Scientist: The target is a DUF1844 domain-containing protein from Flammeovirga: MDENMIAMQFANAINTTEDENQIAAMMQSAFAMLQGMNLPEENVKGIASKVAEFLVTVEVEEGSQPEKNKAKAVETLKLLIGA

The starting antibody Fv is: VH: QVQLVQSGAEVKKPGSSVKVSCKASGGRIRKLIIGWVRQAPGQGLEWVGSVAPRYDILNYARKFQGRVTITADKSSNIAYMELTSLRFEDTAVYYCARLAPGYDRSDPSRRYLVLDVWGQGTTVTVSS VL: QSALTQPPSASGSPGQSVTISCTGTYNDGDDRELVSWYQQHAGKVPKLMIFEDDLRPSGVPDRFSGSKSGNTASLTVSGLQAEDEADYYCSSNIRLFGPGVFGGGTKLTVL

Structure prediction before any mutation:
Amino acid sequence: MDENMIAMQFANAINTTEDENQIAAMMQSAFAMLQGMNLPEENVKGIASKVAEFLVTVEVEEGSQPEKNKAKAVETLKLLIGA
Amino acid sequence: QVQLVQSGAEVKKPGSSVKVSCKASGGRIRKLIIGWVRQAPGQGLEWVGSVAPRYDILNYARKFQGRVTITADKSSNIAYMELTSLRFEDTAVYYCARLAPGYDRSDPSRRYLVLDVWGQGTTVTVSS
Amino acid sequence: QSALTQPPSASGSPGQSVTISCTGTYNDGDDRELVSWYQQHAGKVPKLMIFEDDLRPSGVPDRFSGSKSGNTASLTVSGLQAEDEADYYCSSNIRLFGPGVFGGGTKLTVL
């Protein structure tokens, strides 16, 4: 399983979502699915970290839908990673 | 071009605190990720921690948890690292550096972060 | 927790090649353990030379090359020049949420 490819697919889905209020539920469902595939918790957190790193380092237009999505996604990812 | 300029050398007593500054130019610190690395005399590089100011993401190396505070002031464009309860072994050069992807930020196959722009370093000497 | 082991020193004559190893607890094919290399001249700040095992930033001469096989990453400096005399550090997977790890460093001497 290529964790970078999975992380990229999550980030792209987050960026194309039309309503940022769906982000937390979408991500919780997606990460629950990964856990149901019996991936070790460390690998799930690794994917979450890579998604967050991608989202944080990609520039988006201020006030855009992707920026709103990113803010919600980063909040959710911080909780999943368990900082 | 992003540049990082750090505060000057400090001499501190054991048990005190030091706060090192790292001023960014050529870019807004809000858009940067700032890492901190130290190097004791004659020793190697050691990770201290980082801040991503836009999202308030903090990451502290386990060794420094509880003694280090890393902050950023977006209005002044300055990141800070504060280390408390100083010990003799905290004598080191403290570097700030930008954490950035090694590839173009628009590349969706992005890999891990690297320290690509470094401040000049700040010497902290802990002596009684 | 990962530990990265480097030889404390390496040496070569001008024009030769020198390889510096960085051995850790890598998993084969685990890209979470990608290695970067930093060069530090005495009294100077470190400089990124190689990232993601084998990629060079713009401005780094192609005589610096990186590779990884099994648990060992390698930095090779070919066509050795006097200015290559420096300390070289490997690091693994510096991340937004995980601590970076540095090797102990290798002092490269040009004879």
């Amino acid at each position: 399983m290529d964790e970078n490819m999975i992380a990229m697919q999550f980030a792209n889905a987050i960026n194309t979502t039309e309503d940022e209020n769906q982000i937390a539920a979408m991500m919780q469902s997606a990460f629950a699915m990964l856990q149901g595939m019996n991936l070790p918790e460390e690998n799930v957190k690794g994917i979450a970290s890579k998604v967050a790193e991608f989202l944080v380092t990609v520039e988006v237009e201020e006030g855009s839908q992707p920026e709103k999505n990113k803010a919600k996604a980063v909040e959710t990812l911080k909780l999943l990673i368990g900082a | 071009q992003v540049q990082l300029v750090q505060s000057g050398a400090e001499v501190k007593k054991p048990g005190s605190s030091v706060k090192v500054s790292c001023k960014a130019s050529g870019g807004r610190i809000r858009k940067l990720i700032i890492g901190w690395v130290r190097q004791a005399p004659g020793q190697g590089l050691e990770w201290v921690g980082s801040v991503a100011p836009r999202y308030d993401i903090l990451n502290y190396a386990r060794k420094f948890q509880g003694r280090v505070t890393i902050t950023a002031d977006k209005s002044s464009n300055i990141a800070y690292m504060e280390l408390t309860s100083l010990r003799f072994e905290d004598t080191a050069v403290y570097y700030c550096a930008r954490l950035a992807p090694g590839y173009d930020r628009s590349d969706p196959s992005r890999r891990y972060l690297v320290l690509d722009v470094w401040g000049q370093g700040t010497t902290v000497t802990v002596s009684s | 927790q990962s530990a990265l082991t480097q030889p404390p020193s390496a040496s070569g004559s001008p024009g030769q090649s020198v390889t510096i190893s960085c051995t850790g607890t890598y998993n084969d094919g685990d890209d979470r353990e990608l290695v970067s290399w930093y060069q530090q001249h005495a009294g100077k700040v470190p400089k990124l030379m190689i990232f993601e095992d084998d990629l060079r930033p713009s401005g780094v001469p192609d005589r610096f090359s990186g590779s990884k096989s099994g648990n060992t990453a390698s930095l090779t400096v070919s066509g050795l020049q006097a200015e290559d005399e420096a300390d070289y550090y490997c690091s693994s997977n510096i991340r937004l949420f995980g601590p970076g790890v540095f090797g102990g460093g290798t002092k490269l001497t040009v004879l």

Where do they meet?

Colleague: On a mostly helical surface. All structures and binding effects here are computed, not measured. HC and LC mark the antibody's heavy and light chains, numbered sequentially, and unprefixed residues are the target's.

In CDR-H2, HC Y55 lies against V56, A71 and V74. In CDR-L3, LC L96 covers E53 and V56, while LC F97 nestles among S49, A52, K78 and I81. CDR-H3 reaches M8, F54 and T57.

Scientist: What about Y to R at HC position 55 with L to N at LC position 96?

Colleague: The predicted effect is strongly negative, so the start remains the incumbent. Both original residues supply packing and backbone hydrogen bonds. The variant cannot be placed reliably, but its more polar side chains probably suit the surface around V56 poorly.

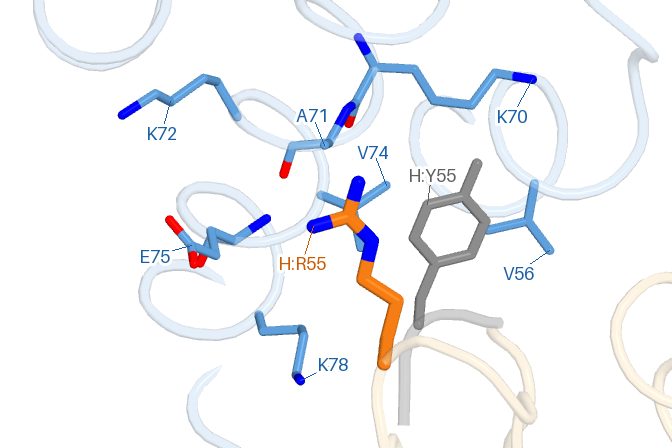
Y to R at HC position 55, overlaid on the earlier pose near V56, A71 and V74, with the old side chain gray, the new orange and target residues blue. Each close-up shows one of several predicted models, with close polar atoms joined by dashes; the text goes by what most predictions agree on, which may be fewer bonds.

Scientist: And L to T at LC position 96 alone?

Colleague: It is predicted to bind far worse. No dependable pose emerges, though threonine may be too short and polar to replace leucine against E53 and V56.

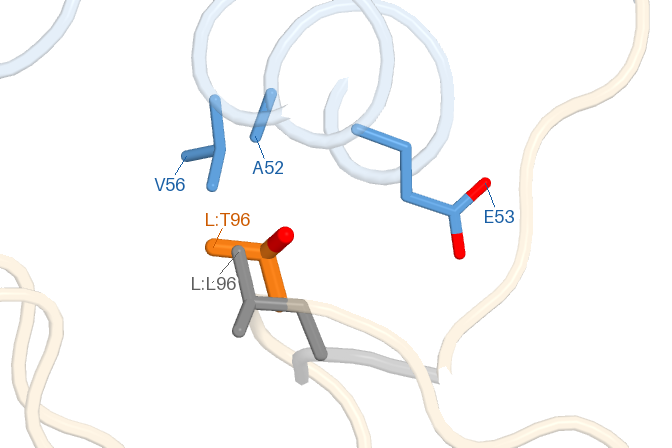
L to T at LC position 96, beside A52, E53 and V56.

Scientist: What does F to M at LC position 97 do?

Colleague: It underperforms in silico, and its placement is uncertain. Methionine is hydrophobic too, which suggests that the patch around A52, K78 and I81 prefers a broad, rigid ring.

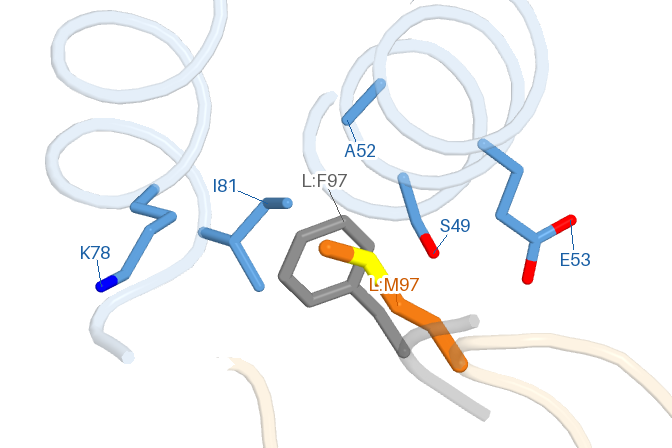
F to M at LC position 97, among S49, A52, K78 and I81.

Scientist: How about R to K at HC position 54 and Y to F at HC position 55?

Colleague: Predicted binding is about the same, and neither is kept. Lysine preserves the salt bridge to E67, and phenylalanine still covers V56 and V74, exchanging A71 for K70.

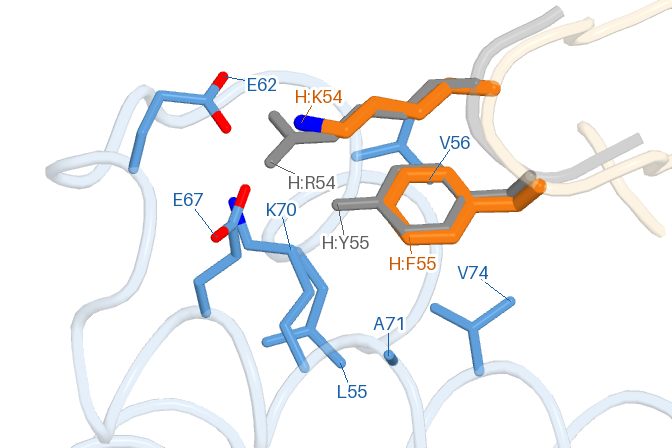
R to K at HC position 54 and Y to F at 55, near V56, E67 and V74.

Scientist: And R to Y at HC position 110?

Colleague: The predicted effect is neutral, so the incumbent stays. Either side chain only grazes N4 from CDR-H3. Elsewhere, LC F97 picks up A83 while HC P108 leaves F54.

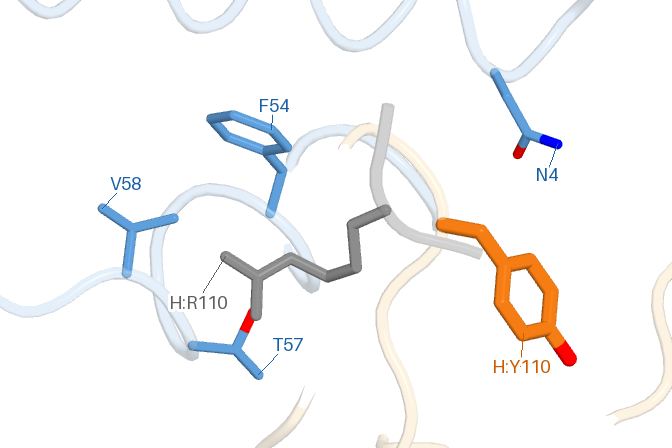
R to Y at HC position 110, with N4, F54 and T57.

Scientist: What follows from Y to R at HC position 103?

Colleague: The modelled interface improves, making this the incumbent. Neither residue holds a steady target contact, so the benefit may be indirect. HC P108 gains A7, and LC F97 gains packing and a backbone hydrogen bond with E53, although HC I57 leaves V74.

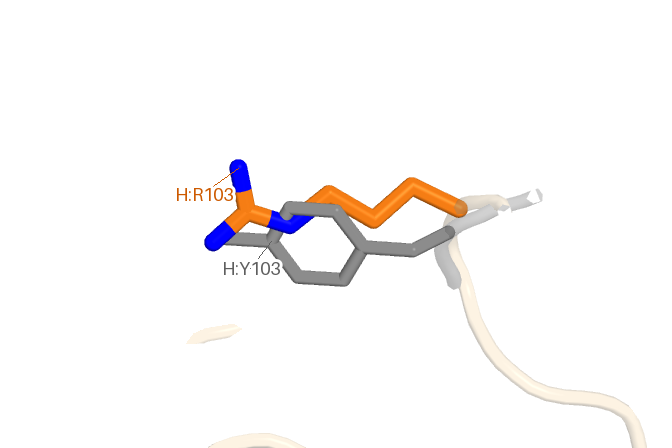
Y to R at HC position 103, with the old binder overlaid on the new pose.

Scientist: Take R to E at HC position 54, L to Y at HC position 113 and D to R at LC position 30.

Colleague: That variant outperforms in silico, and all three carry forward. Their own contacts hardly explain why: HC E54 sits near the like-charged E67, HC Y113 only brushes the target, and the CDR-L1 replacement removes a possible repulsion with E3 but also a salt bridge to K50. The gain may lie in CDR-H3, where HC D107 now pairs with K50 and hydrogen-bonds to N4, and HC S109 meets F54.

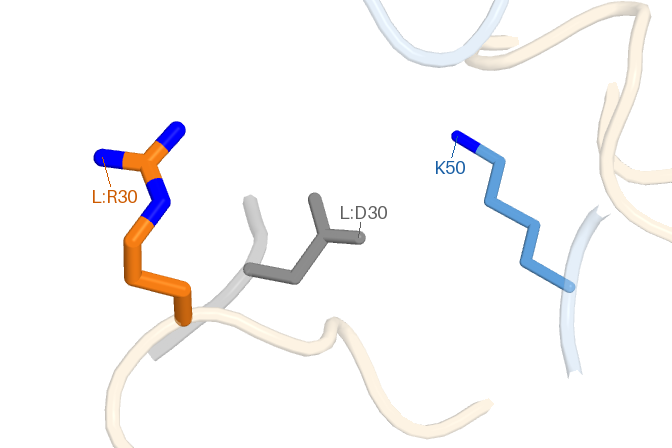
D to R at LC position 30, shown with K50.

Scientist: What about S to V at HC position 109 and R to V at HC position 111?

Colleague: The pair is predicted to strengthen binding and joins the incumbent. HC V109 gives up a hydrogen bond to N4 but extends its packing from N4 and F54 to A7 and M8. HC V111 still covers E53, F54 and T57, while HC R103 takes over hydrogen bonding to T57 and leans on F54. Compact hydrophobic side chains plausibly suit this largely nonpolar patch, though neither replacement is isolated.

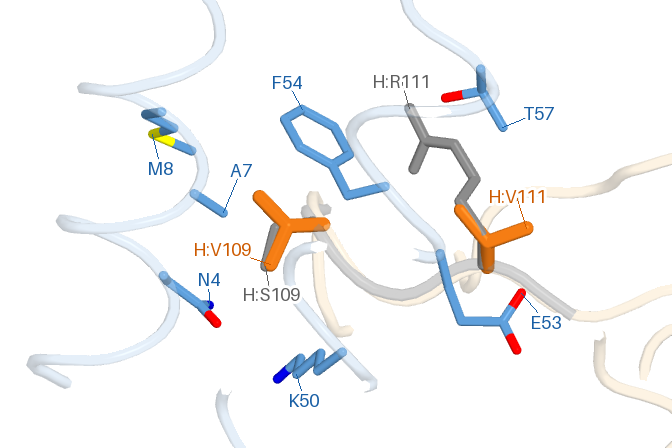
S to V at HC position 109 and R to V at 111, near A7, M8, F54 and T57.

Scientist: And D to H at HC position 56, D to N at HC position 107 and R to L at LC position 95?

Colleague: The modelled interface deteriorates sharply. The pose shifts, and none of the new residues engages steadily. HC D56's backbone hydrogen bond to K78 disappears, as do HC D107's links to N4 and K50. Losing the charge opposite K50 may contribute.

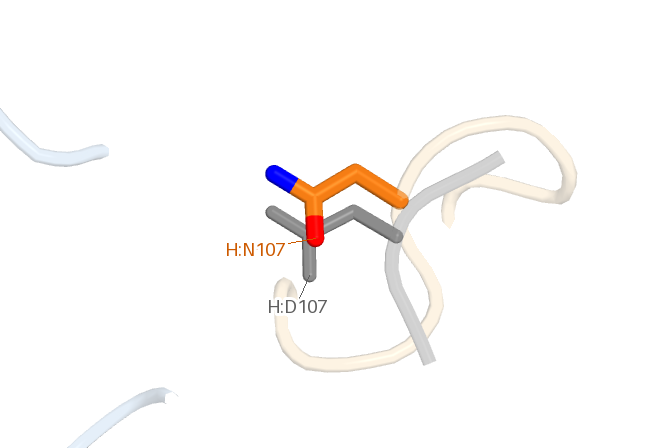
D to N at HC position 107, with the old binder superimposed on the new pose.

Scientist: Consider P to A at HC position 108, Y to I at HC position 113 and F to T at LC position 97.

Colleague: Together they are predicted to weaken binding greatly. In a shifted pose, HC A108 lacks proline's contact with M8. LC T97 hydrogen-bonds to E53 but misses A52, K78 and I81, so lost packing is a likely cause.

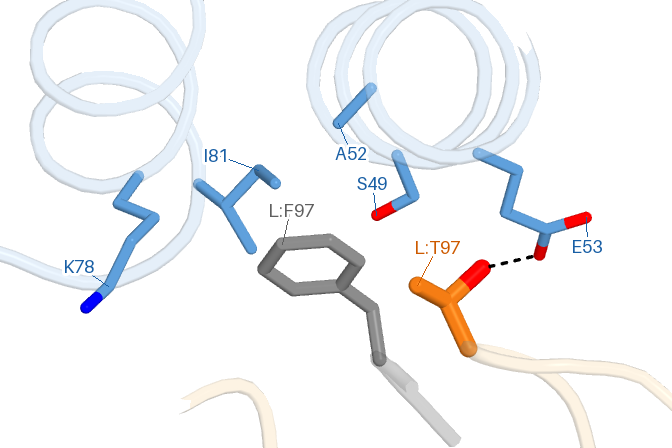
F to T at LC position 97, with S49, E53, K78 and I81.

Scientist: How about P to L at HC position 101, V to Y at HC position 111 and F to S at LC position 97?

Colleague: This variant underperforms badly in silico. HC L101 rests on T57, and HC Y111 keeps valine's partners while hydrogen-bonding to E53. LC S97 also bonds to E53 but loses all the ring's packing, making it the main suspect, though an unproven one.

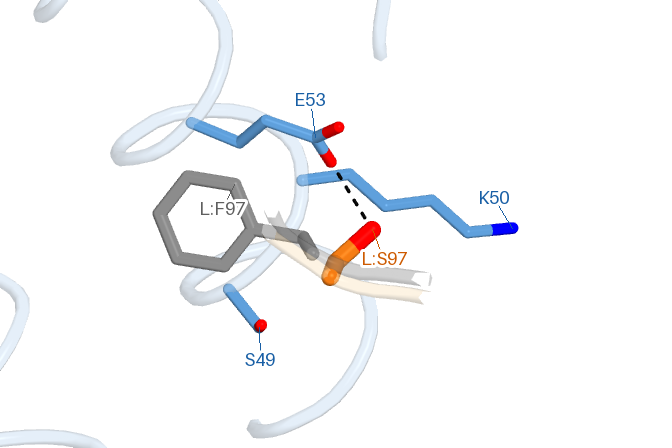
F to S at LC position 97 near S49, K50 and E53, with the old binder overlaid on the new pose.

Scientist: What of R to L at HC position 30 with I to T at HC position 57?

Colleague: The predicted effect is heavily negative, with no trustworthy pose. Leucine cannot reproduce the salt bridges from CDR-H1 to E62 and E67, and threonine offers K78 less nonpolar surface than isoleucine. Either could matter.

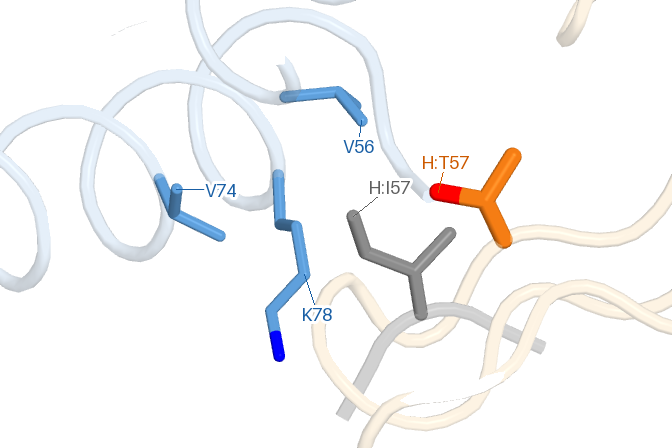
I to T at HC position 57, near V56, V74 and K78.

Scientist: And Y to F at HC position 55, V to S at HC position 109 and V to R at HC position 111?

Colleague: It is predicted to bind worse. HC F55 loses A71 and the hydrogen bond to K70, HC S109 merely skims N4, and HC R103 leaves F54 and T57. New hydrogen bonds from HC R111 to N4 and the K50 backbone apparently fail to compensate.

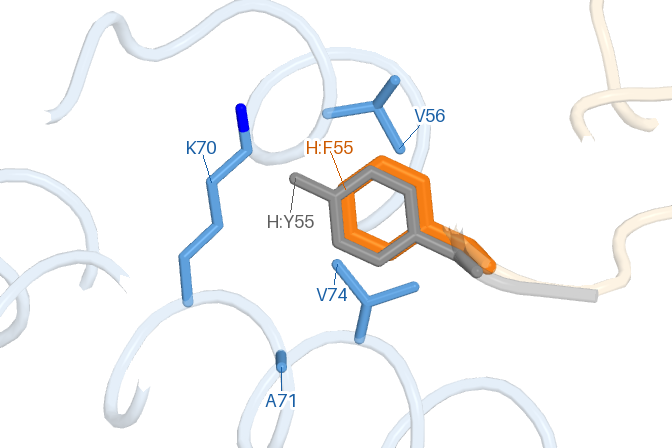
Y to F at HC position 55, beside V56, K70, A71 and V74.

Scientist: What about Y to W at HC position 55, D to G at HC position 56 and R to Y at LC position 95?

Colleague: The modelled interface deteriorates severely, leaving no reliable pose. Tryptophan might crowd tyrosine's site, and glycine might loosen the backbone that bonds to K78. LC R95 has only a glancing contact with E53 to lose.

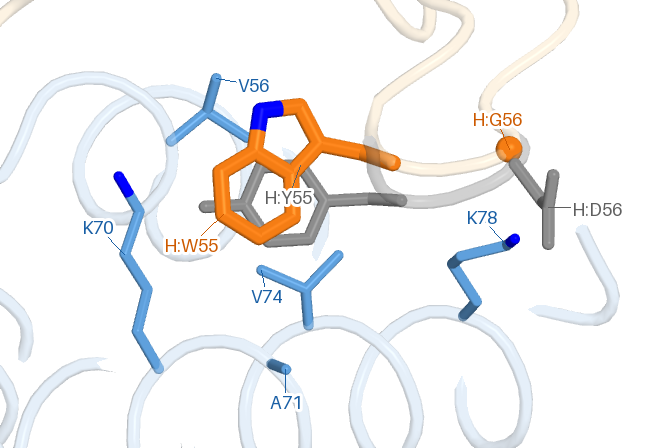
Y to W at HC position 55 and D to G at 56, near V56, V74 and K78.

Scientist: And Y to F at HC position 55, V to S at HC position 109 and Y to L at HC position 113?

Colleague: That combination is predicted to bind much worse. HC F55 lacks the hydrogen bond to K70, HC S109 trades valine's packing for a backbone hydrogen bond to N4, and HC L113 has no lasting contact. HC R103 again leaves F54 and T57. Since HC F55 is tolerated in an earlier variant, the CDR-H3 replacements seem likelier causes.

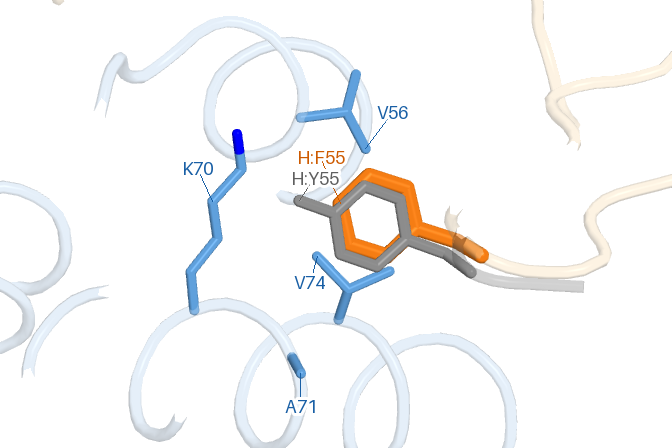
Y to F at HC position 55, shown with V56, K70, A71 and V74.

Scientist: Which design is best overall?

Colleague: The incumbent carrying HC E54, R103, V109, V111 and Y113, plus LC R30. It is predicted to bind far better than the start, with a confidently modelled interface: VH: QVQLVQSGAEVKKPGSSVKVSCKASGGRIRKLIIGWVRQAPGQGLEWVGSVAPEYDILNYARKFQGRVTITADKSSNIAYMELTSLRFEDTAVYYCARLAPGRDRSDPVRVYYVLDVWGQGTTVTVSS VL: QSALTQPPSASGSPGQSVTISCTGTYNDGRDRELVSWYQQHAGKVPKLMIFEDDLRPSGVPDRFSGSKSGNTASLTVSGLQAEDEADYYCSSNIRLFGPGVFGGGTKLTVL

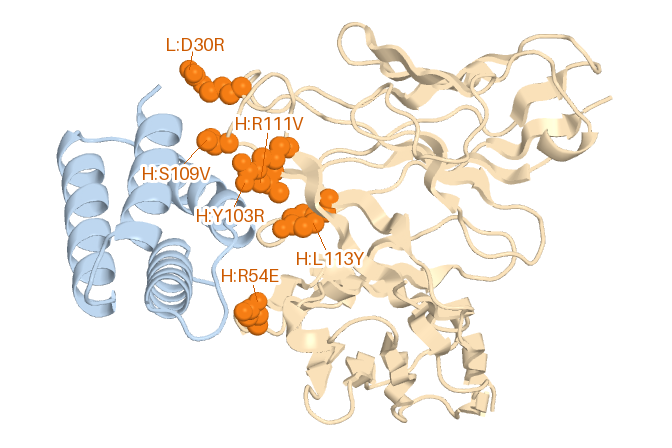
The final complex, with the target pale blue, the binder pale orange and side chains differing from the start as orange spheres.

Scientist: What does this target want from a binder?

Colleague: The predictions favor hydrophobic packing supported by complementary charges. That means an aromatic ring at HC position 55 against V56 and V74, leucine at LC position 96 over E53 and V56, and phenylalanine at LC position 97 reaching A52, K78 and I81. Valines at HC positions 109 and 111 together suit the surface around F54. Basic HC R28 and HC R30 face the acidic patch of E62 and E67, while acidic HC D107 meets K50.

The predictions disfavor small polar residues at those packing sites, even when they form hydrogen bonds. Removing the salt bridges of HC R30 or HC D107 also looks risky, though that evidence comes only from combined replacements.